# Nanobody substitutions against a DUF427 protein

The target is a DUF427 domain-containing protein from Phyllobacteriaceae.

Target sequence: MQPLAVNSAGRPGALTITPFDGAVTVRFSDAIIASSERAKVLYEEGHDPVFYIPFDDIYFEFLEKTNTTTRSSLKGTASYWRVQAVGGAADDFMWAYETPDTPALAIACHGAFDPDKARIDADPAEDKRHTPHIPE

Starting nanobody, numbered sequentially rather than by an antibody scheme: QVQLVESGGGLVQAGGSLRLSCAASGFTSSIYAMNWFRRAPGKEREFVAAINTDDDSTFYTDSVQGRFTISRDHAKNTVSLQMNSLRPEDTAVYYCAALTLRRSGLRLYWGQGTRVTVSA

The predicted pose of the binder on its target:
């Protein structure tokens, strides 16, 4: 497979994975759980899109892997982590497909966060082609 | 009251062209990308094209690459899909969708759809 944009190469029609151009921060209570400029967006029929953040950008000291798993016919088996921080805890806070099936290979070693439990802030990148700007 | 309104669908002969438009209004949160999806009779909805609002970079599904062009009018907050060299398998309801950055996570907002029929 040639290195192409994720959404244009090697994927089934029901699943699209694209890079997010910007910064994503995941918080629980007052703790930053993840902070990344390399997040991906997964589109799946029948679901809201989901951020997937590389494990290298996740602070696993707040997370404990649990015995909960779920199965996706397109993505494989998801493992789950709980979060524990000052001020609280939540089960099933993060999931990941540790050995994803072929359509989801681009999210290998990425974690996704429950938007009902996590605060997820995303800031798109400004246009990096430099031009003089007109201030407001 | 977020609204996405598609227009430009219709009946066209194979080899012909159509231009779809989508007007977005009522959005108070940031739209990260404008998208086109389509649903052919008896099939699942599939991604067609997207344009990122930050730098206008574009993405296309393989089956439309080189034939379809997504573009944006920055002044009017509209997105267009120029569809050239149309084939009968392009027959579908085409949906505009806005990918927004909400307080926690992402959300797609959908238009009502516009029907495109490509006759042999």
């Amino acid at each position: 497979m040639q290195p192409l944009a994720v959404n244009s190469a090697g994927r089934p029609g029901a699943l699209t994975i694209t890079p997010f151009d910007g910064a994503v921060t995941v918080r629980f209570s007052d703790a930053i759980i993840a902070s990344s400029e390399r997040a991906k967006v997964l589109y799946e029929e029948g679901h809201d899109p989901v951020f997937y953040i590389p494990f290298d950008d996740i602070y696993f000291e707040f997370l404990e892997k649990t015995n909960t798993t779920t199965r996706s016919s397109l993505k494989g088996t998801a493992s789950y982590w709980r979060v524990q921080a000052v001020g609280g805890a939540a089960d099933d806070f993060m999931w990941a497909y540790e050995t994803p099936d072929t359509p989801a290979l681009a999210i290998a070693c990425h974690g996704a966060f429950d938007p009902d439990k996590a605060r997820i802030d995303a800031d798109p990148a400004e246009d990096k082609r430099h031009t003089p700007h007109i201030p407001e | 009251q977020v609204q996405l309104v598609e227009s430009g669908g219709g009946l066209v002969q194979a080899g012909g062209s159509l231009r779809l438009s989508c007007a977005a209004s009522g959005f108070t949160s940031s739209i990260y990308a404008m998208n086109w999806f389509r649903r052919a009779p008896g099939k699942e909805r599939e991604f067609v094209a997207a344009i990122n609002t930050d730098d206008d970079s574009t993405f296309y599904t393989d089956s439309v690459q080189g034939r379809f062009t997504i573009s944006r009018d920055h002044a009017k907050n509209t997105v267009s899909l120029q569809m050239n060299s149309l084939r009968p398998e392009d027959t579908a309801v085409y949906y505009c969708a806005a990918l927004t950055l909400r307080r926690s996570g992402l959300r797609l907002y959908w238009g009502q759809g516009t029907r495109v029929t490509v006759s042999a």

Every structure here is computed, and every binding outcome is inferred from those structures rather than measured.

## Arg102Leu

Does Arg102Leu improve the binder's predicted affinity? No, it drops, and the starting design remains the incumbent. In CDR3, Arg102 only grazes target Asp48 and Ile120, yet with leucine the binder cannot be placed reliably. A positive charge near Asp48 may help even without a salt bridge.

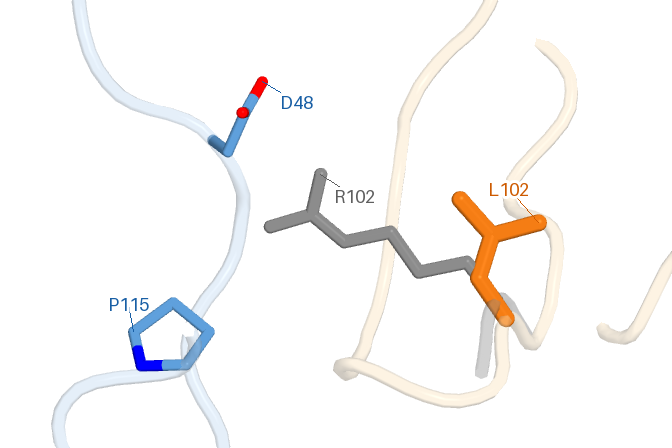
Arg102Leu, with the old side chain gray, the new one orange, and target Asp48 and Pro115 blue. Only one of the repeated predictions is pictured each time, with dashes for its possible hydrogen bonds; some don't hold up in repeat predictions, and the text doesn't count them.

## Asp55Thr

Might Asp55Thr be expected to bind more poorly? No; it should bind far better, and it becomes the incumbent. Asp55 in CDR2 sits close to target Asp21, so a neutral replacement probably relieves repulsion. Threonine only brushes target Asp21, Ala125 and Asp127, while binder Asn35 gains a hydrogen bond to target Tyr43.

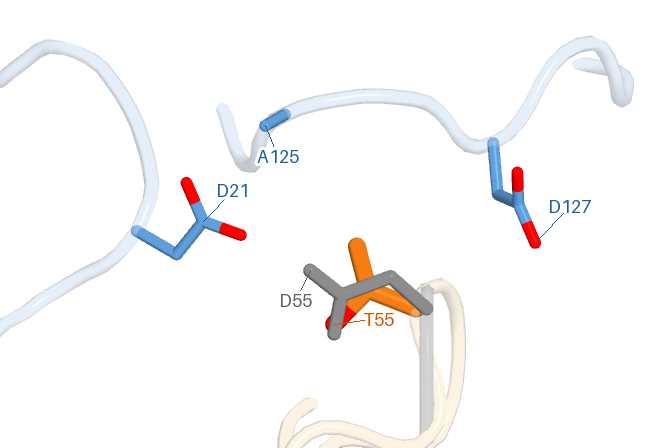
Asp55Thr near target Asp21, Ala125 and Asp127, with the old binder laid onto the new pose.

## Leu101Trp

Is Leu101Trp predicted to bind worse than the incumbent? Yes, far worse. Leu101 in CDR3 rests against target Phe20, Ala122 and Pro124. Tryptophan leaves no dependable binding arrangement, suggesting that its double ring is too large for this nonpolar patch.

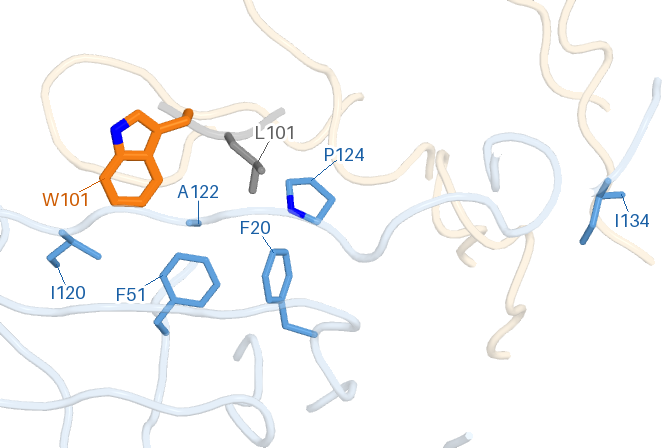
Leu101Trp among target residues including Phe20, Ala122 and Pro124.

## Leu106Trp

Does Leu106Trp raise the modelled affinity? No, it falls sharply. Leu106 in CDR3 nestles among target Val41, Pro49, Val50 and Phe51. With tryptophan, the binder's placement becomes uncertain, probably because this hydrophobic pocket lacks room.

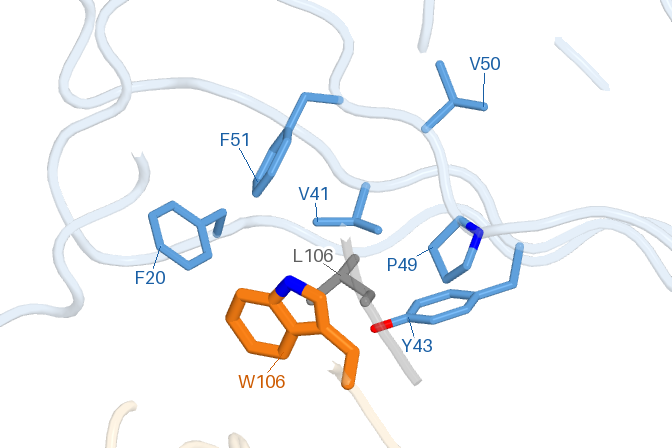
Leu106Trp with target residues including Val41, Pro49, Val50 and Phe51.

## Ser104Gln

Should we expect poorer binding from Ser104Gln? Yes, poorer binding is expected. Ser104 in CDR3 hydrogen-bonds to the target backbone at Ala118 and Ile120. Glutamine merely skims these residues and Pro115, and the binder shifts. Although polar, it seems too long to reproduce serine's bonds.

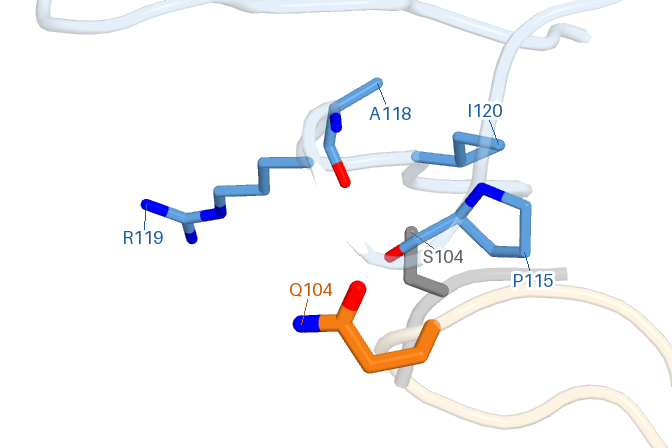
Ser104Gln beside target Pro115, Ala118, Arg119 and Ile120.

## Asn52Arg

Is Asn52Arg worse at binding than the incumbent? No, the predictions are comparable, and the substitution is not kept. Asn52 in CDR2 hardly reaches target Asp21, whereas arginine forms a salt bridge with it and a hydrogen bond to the target's Ala125 backbone. Binder Thr55 also settles against target Asp127, but binder Asn35 loses its bond to target Tyr43. The gains and the loss may cancel.

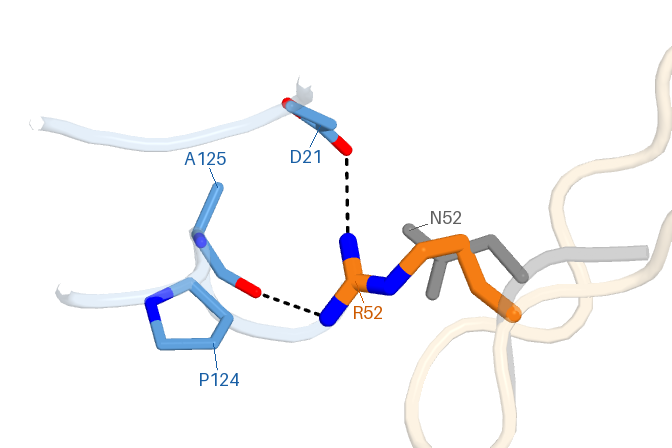
Asn52Arg with target Asp21, Pro124 and Ala125.

## Leu106Ala

Does Leu106Ala improve affinity? No, predicted affinity drops steeply. Leucine's fit against target Val41, Pro49, Val50 and Phe51 gives way to an unreliable complex. Alanine's single methyl group probably leaves the pocket underfilled.

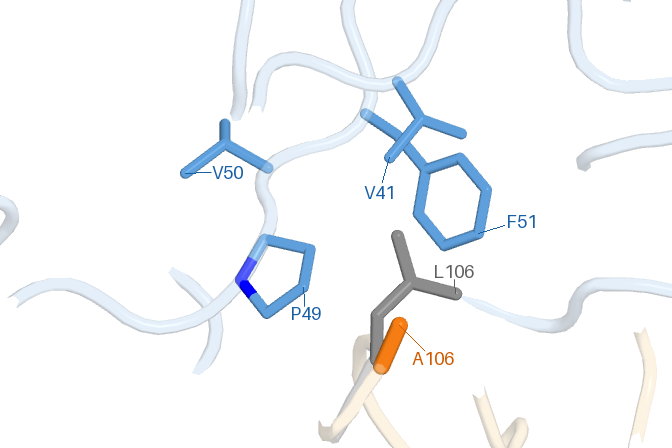
Leu106Ala facing target Val41, Pro49, Val50 and Phe51.

## Thr55Tyr

Might Thr55Tyr bind more poorly? Yes, much poorer binding is expected. Where threonine makes only light contact, tyrosine lies against target Ala125 and hydrogen-bonds to its backbone. These added contacts do not explain the decline, though the ring's bulk may be a liability.

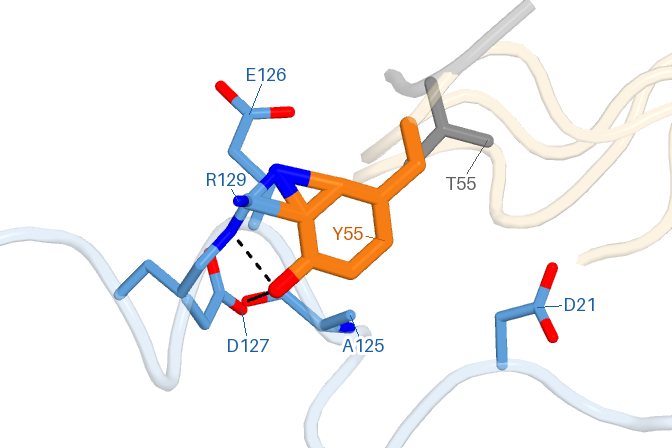
Thr55Tyr near target residues including Asp21, Ala125 and Asp127.

## Asp54Ser

Is Asp54Ser a weaker binder than the incumbent? No, it is predicted to be better and takes over, with Thr55 retained. Asp54 in CDR2 lightly touches target Pro124, Ala125, Asp127, Arg129 and Pro132; serine brushes only Ala125 and Asp127. The benefit may come from removing another negative charge near acidic target residues.

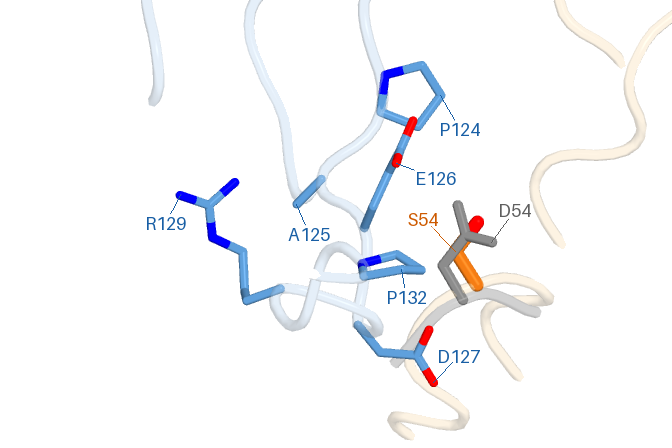
Asp54Ser alongside target Pro124 to Asp127, Arg129 and Pro132.

## Leu106Phe

Does Leu106Phe strengthen the computed binding? No, it weakens greatly. Phenylalanine keeps leucine's contacts with target Val41, Pro49 and Phe51 but trades Val50 for Phe20. Binder Ser104 also loses a hydrogen bond to the target's Pro115 backbone, so accommodating the ring may disturb the loop.

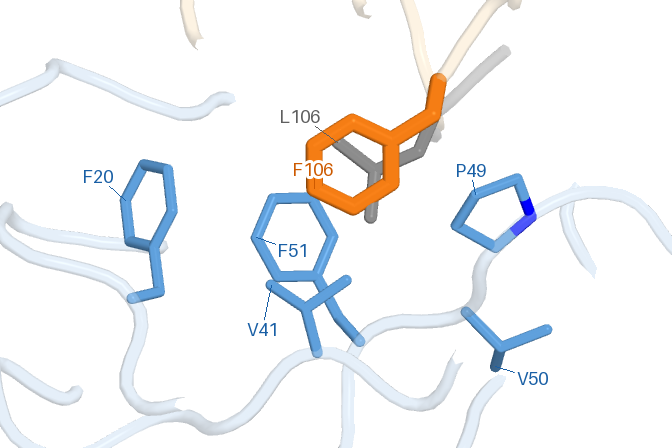
Leu106Phe among target Phe20, Val41, Pro49, Val50 and Phe51.

## Ser104Asp

Would Ser104Asp be expected to bind less well? Yes, it should. The incumbent's serine bonds to the target backbone at Pro115, Ala118 and Ile120, while aspartate only grazes Pro115. A likely reason is that its carboxylate cannot donate hydrogen bonds. Elsewhere, binder Phe59 gains contact with target Pro19, but binder Arg103 approaches the similarly charged target Arg119.

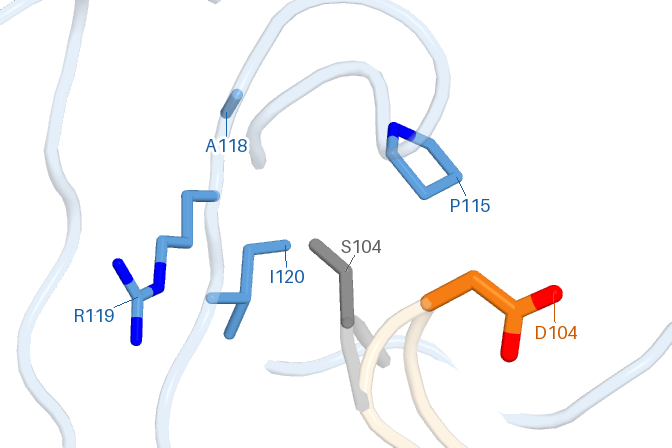
Ser104Asp with target Pro115, Ala118, Arg119 and Ile120.

## Asn35Ser

Is Asn35Ser worse at binding than the incumbent? Yes, it is modelled as worse. Asn35 in CDR1 hydrogen-bonds to target Tyr43. Serine makes no consistent contact and the binder moves, suggesting that the shorter side chain cannot reach.

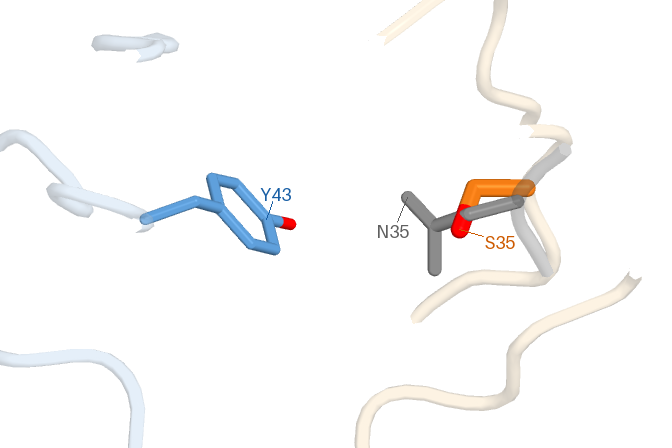
Asn35Ser beside target Tyr43.

## Leu108Pro

Does Leu108Pro increase predicted affinity? No, it drops heavily. Leu108 in CDR3 leans on target Tyr43 and Pro49, and with proline no convincing complex emerges. Proline may both remove that packing and distort the loop by constraining its backbone.

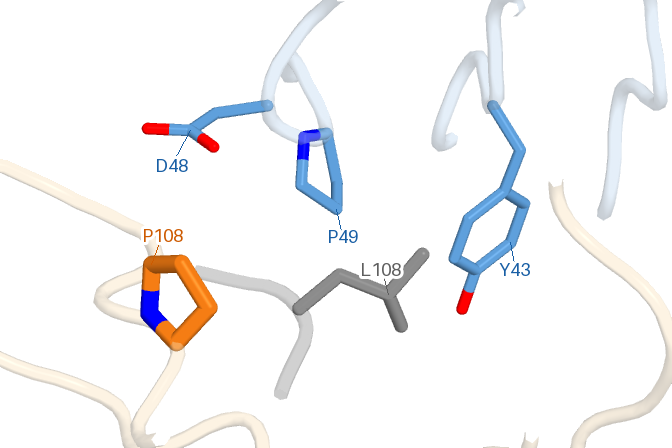
Leu108Pro near target Tyr43, Asp48 and Pro49.

## Leu106Tyr

Might Leu106Tyr bind the target more poorly? Yes, far poorer binding is expected. Leucine sits against target Val41, Pro49, Val50 and Phe51, whereas tyrosine leaves the binder's position in doubt. A large ring tipped with a polar hydroxyl probably suits this greasy pocket poorly.

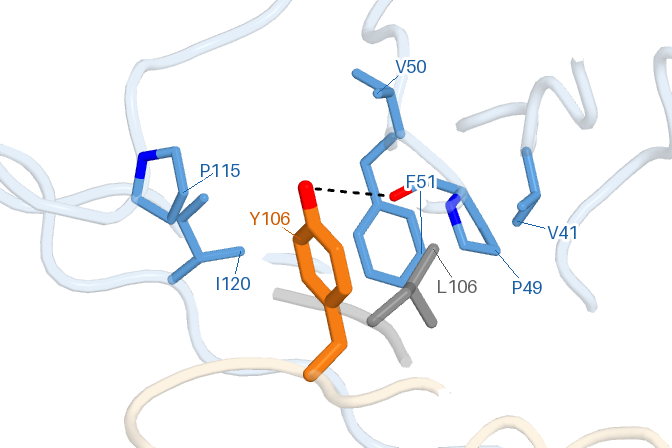
Leu106Tyr with target Val41, Pro49, Val50, Phe51, Pro115 and Ile120.

## Gly105Ser

Does Gly105Ser bind worse than the incumbent? No, it is predicted to bind far better and is carried forward. Gly105 in CDR3 skims target Phe51 and Ile120, and serine only skims Pro115, so direct contact explains little.

The binder does reposition. Its Tyr32 moves a hydrogen bond from the backbone of target Asp21 to that of Ala122, against which it now rests, and its Phe47 meets target Tyr43. Binder Leu99 and Leu101 lose their packing with target Tyr43 and Phe20, respectively. Replacing flexible glycine may favor a loop shape that seats the binder better.

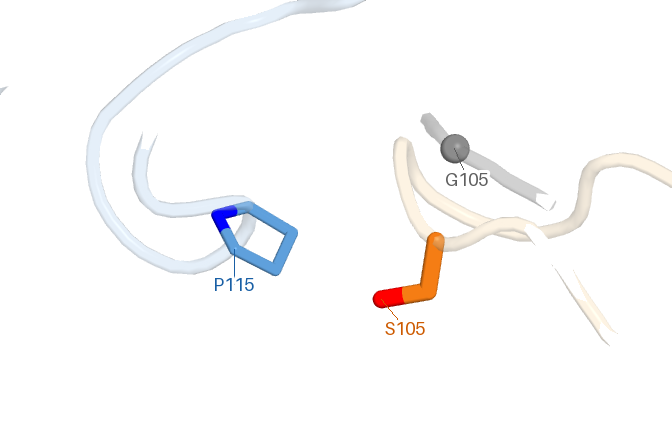
Gly105Ser beside target Pro115.

## Leu106Ile

Does Leu106Ile improve the modelled affinity? No, it falls a long way. Isoleucine retains target Val41, Pro49 and Phe51 but loses Val50, and the binder shifts. Its Tyr32 returns from target Ala122 to Asp21, and its Asn35 loses the bond to target Tyr43. Added contacts, binder Glu46 with target Gly13 and binder Leu99 with target Tyr43, apparently do not compensate. Since isoleucine matches leucine in size, the position of the branch seems to matter.

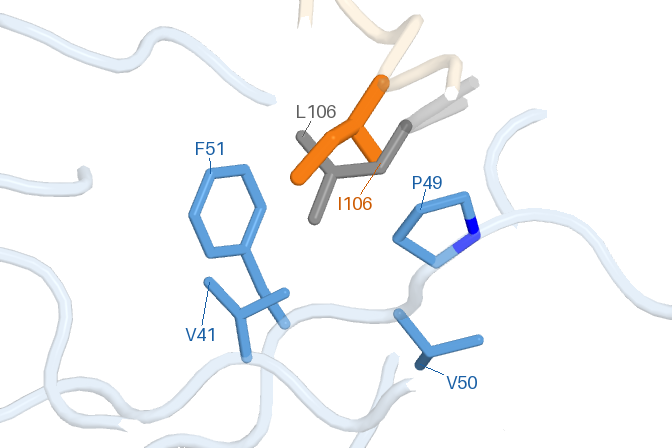
Leu106Ile among target Val41, Pro49, Val50 and Phe51.

## Asn35Met

Might Asn35Met weaken binding? Yes, much weaker binding is expected. Methionine preserves asparagine's packing against target Tyr43 but not its hydrogen bond. The binder moves, parting its Phe47 from target Tyr43 and its Leu99 from target Val41. Together with Asn35Ser, this suggests that the bond helps orient the binder.

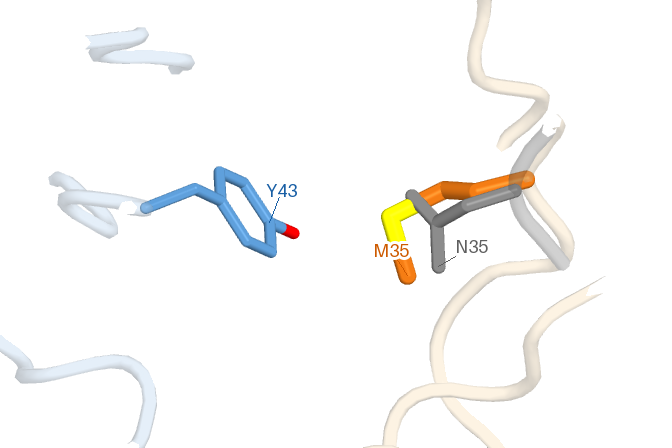
Asn35Met next to target Tyr43.

## Asp54Ser/Asp55Thr/Gly105Ser

The best design overall carries Asp54Ser/Asp55Thr/Gly105Ser. It has a confidently modelled interface and is predicted to bind far better than the start.

Its sequence: QVQLVESGGGLVQAGGSLRLSCAASGFTSSIYAMNWFRRAPGKEREFVAAINTSTDSTFYTDSVQGRFTISRDHAKNTVSLQMNSLRPEDTAVYYCAALTLRRSSLRLYWGQGTRVTVSA

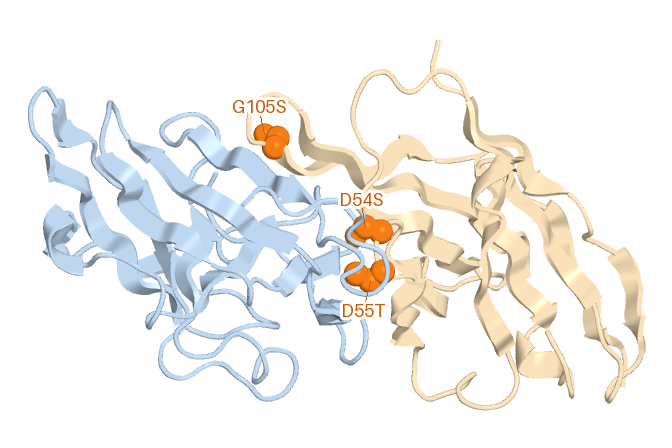
The whole complex, with the target pale blue, the binder pale orange and the Asp54Ser/Asp55Thr/Gly105Ser side chains as orange spheres.

## What the predictions favor

The predictions favor closely fitted CDR3 leucines against the target's nonpolar surface. Binder Leu106 is the clearest case, since alanine, isoleucine and the three aromatics tried all fare far worse. Leucine also beats tryptophan at 101 and proline at 108. In the same loop, they favor keeping Arg102, a small hydrogen-bond donor at 104 rather than glutamine or aspartate, and serine over glycine at 105.

Outside CDR3, they favor asparagine at binder position 35, bonding to target Tyr43, and small, neutral polar residues at 54 and 55. In the final model, binder Ser54 bonds to the target's Ala125 backbone and binder Thr55 to target Asp21. Salt bridges join binder Arg39 and Arg45 to target Glu45, binder Glu44 to target Arg11, and binder Arg107 to target Asp48, though no substitution tests these.

The predictions disfavor negative charge facing the target's Asp21 and Asp127 region, aromatic bulk at binder positions 55, 101 and 106, and side chains that give up the hydrogen bonds at 35 and 104.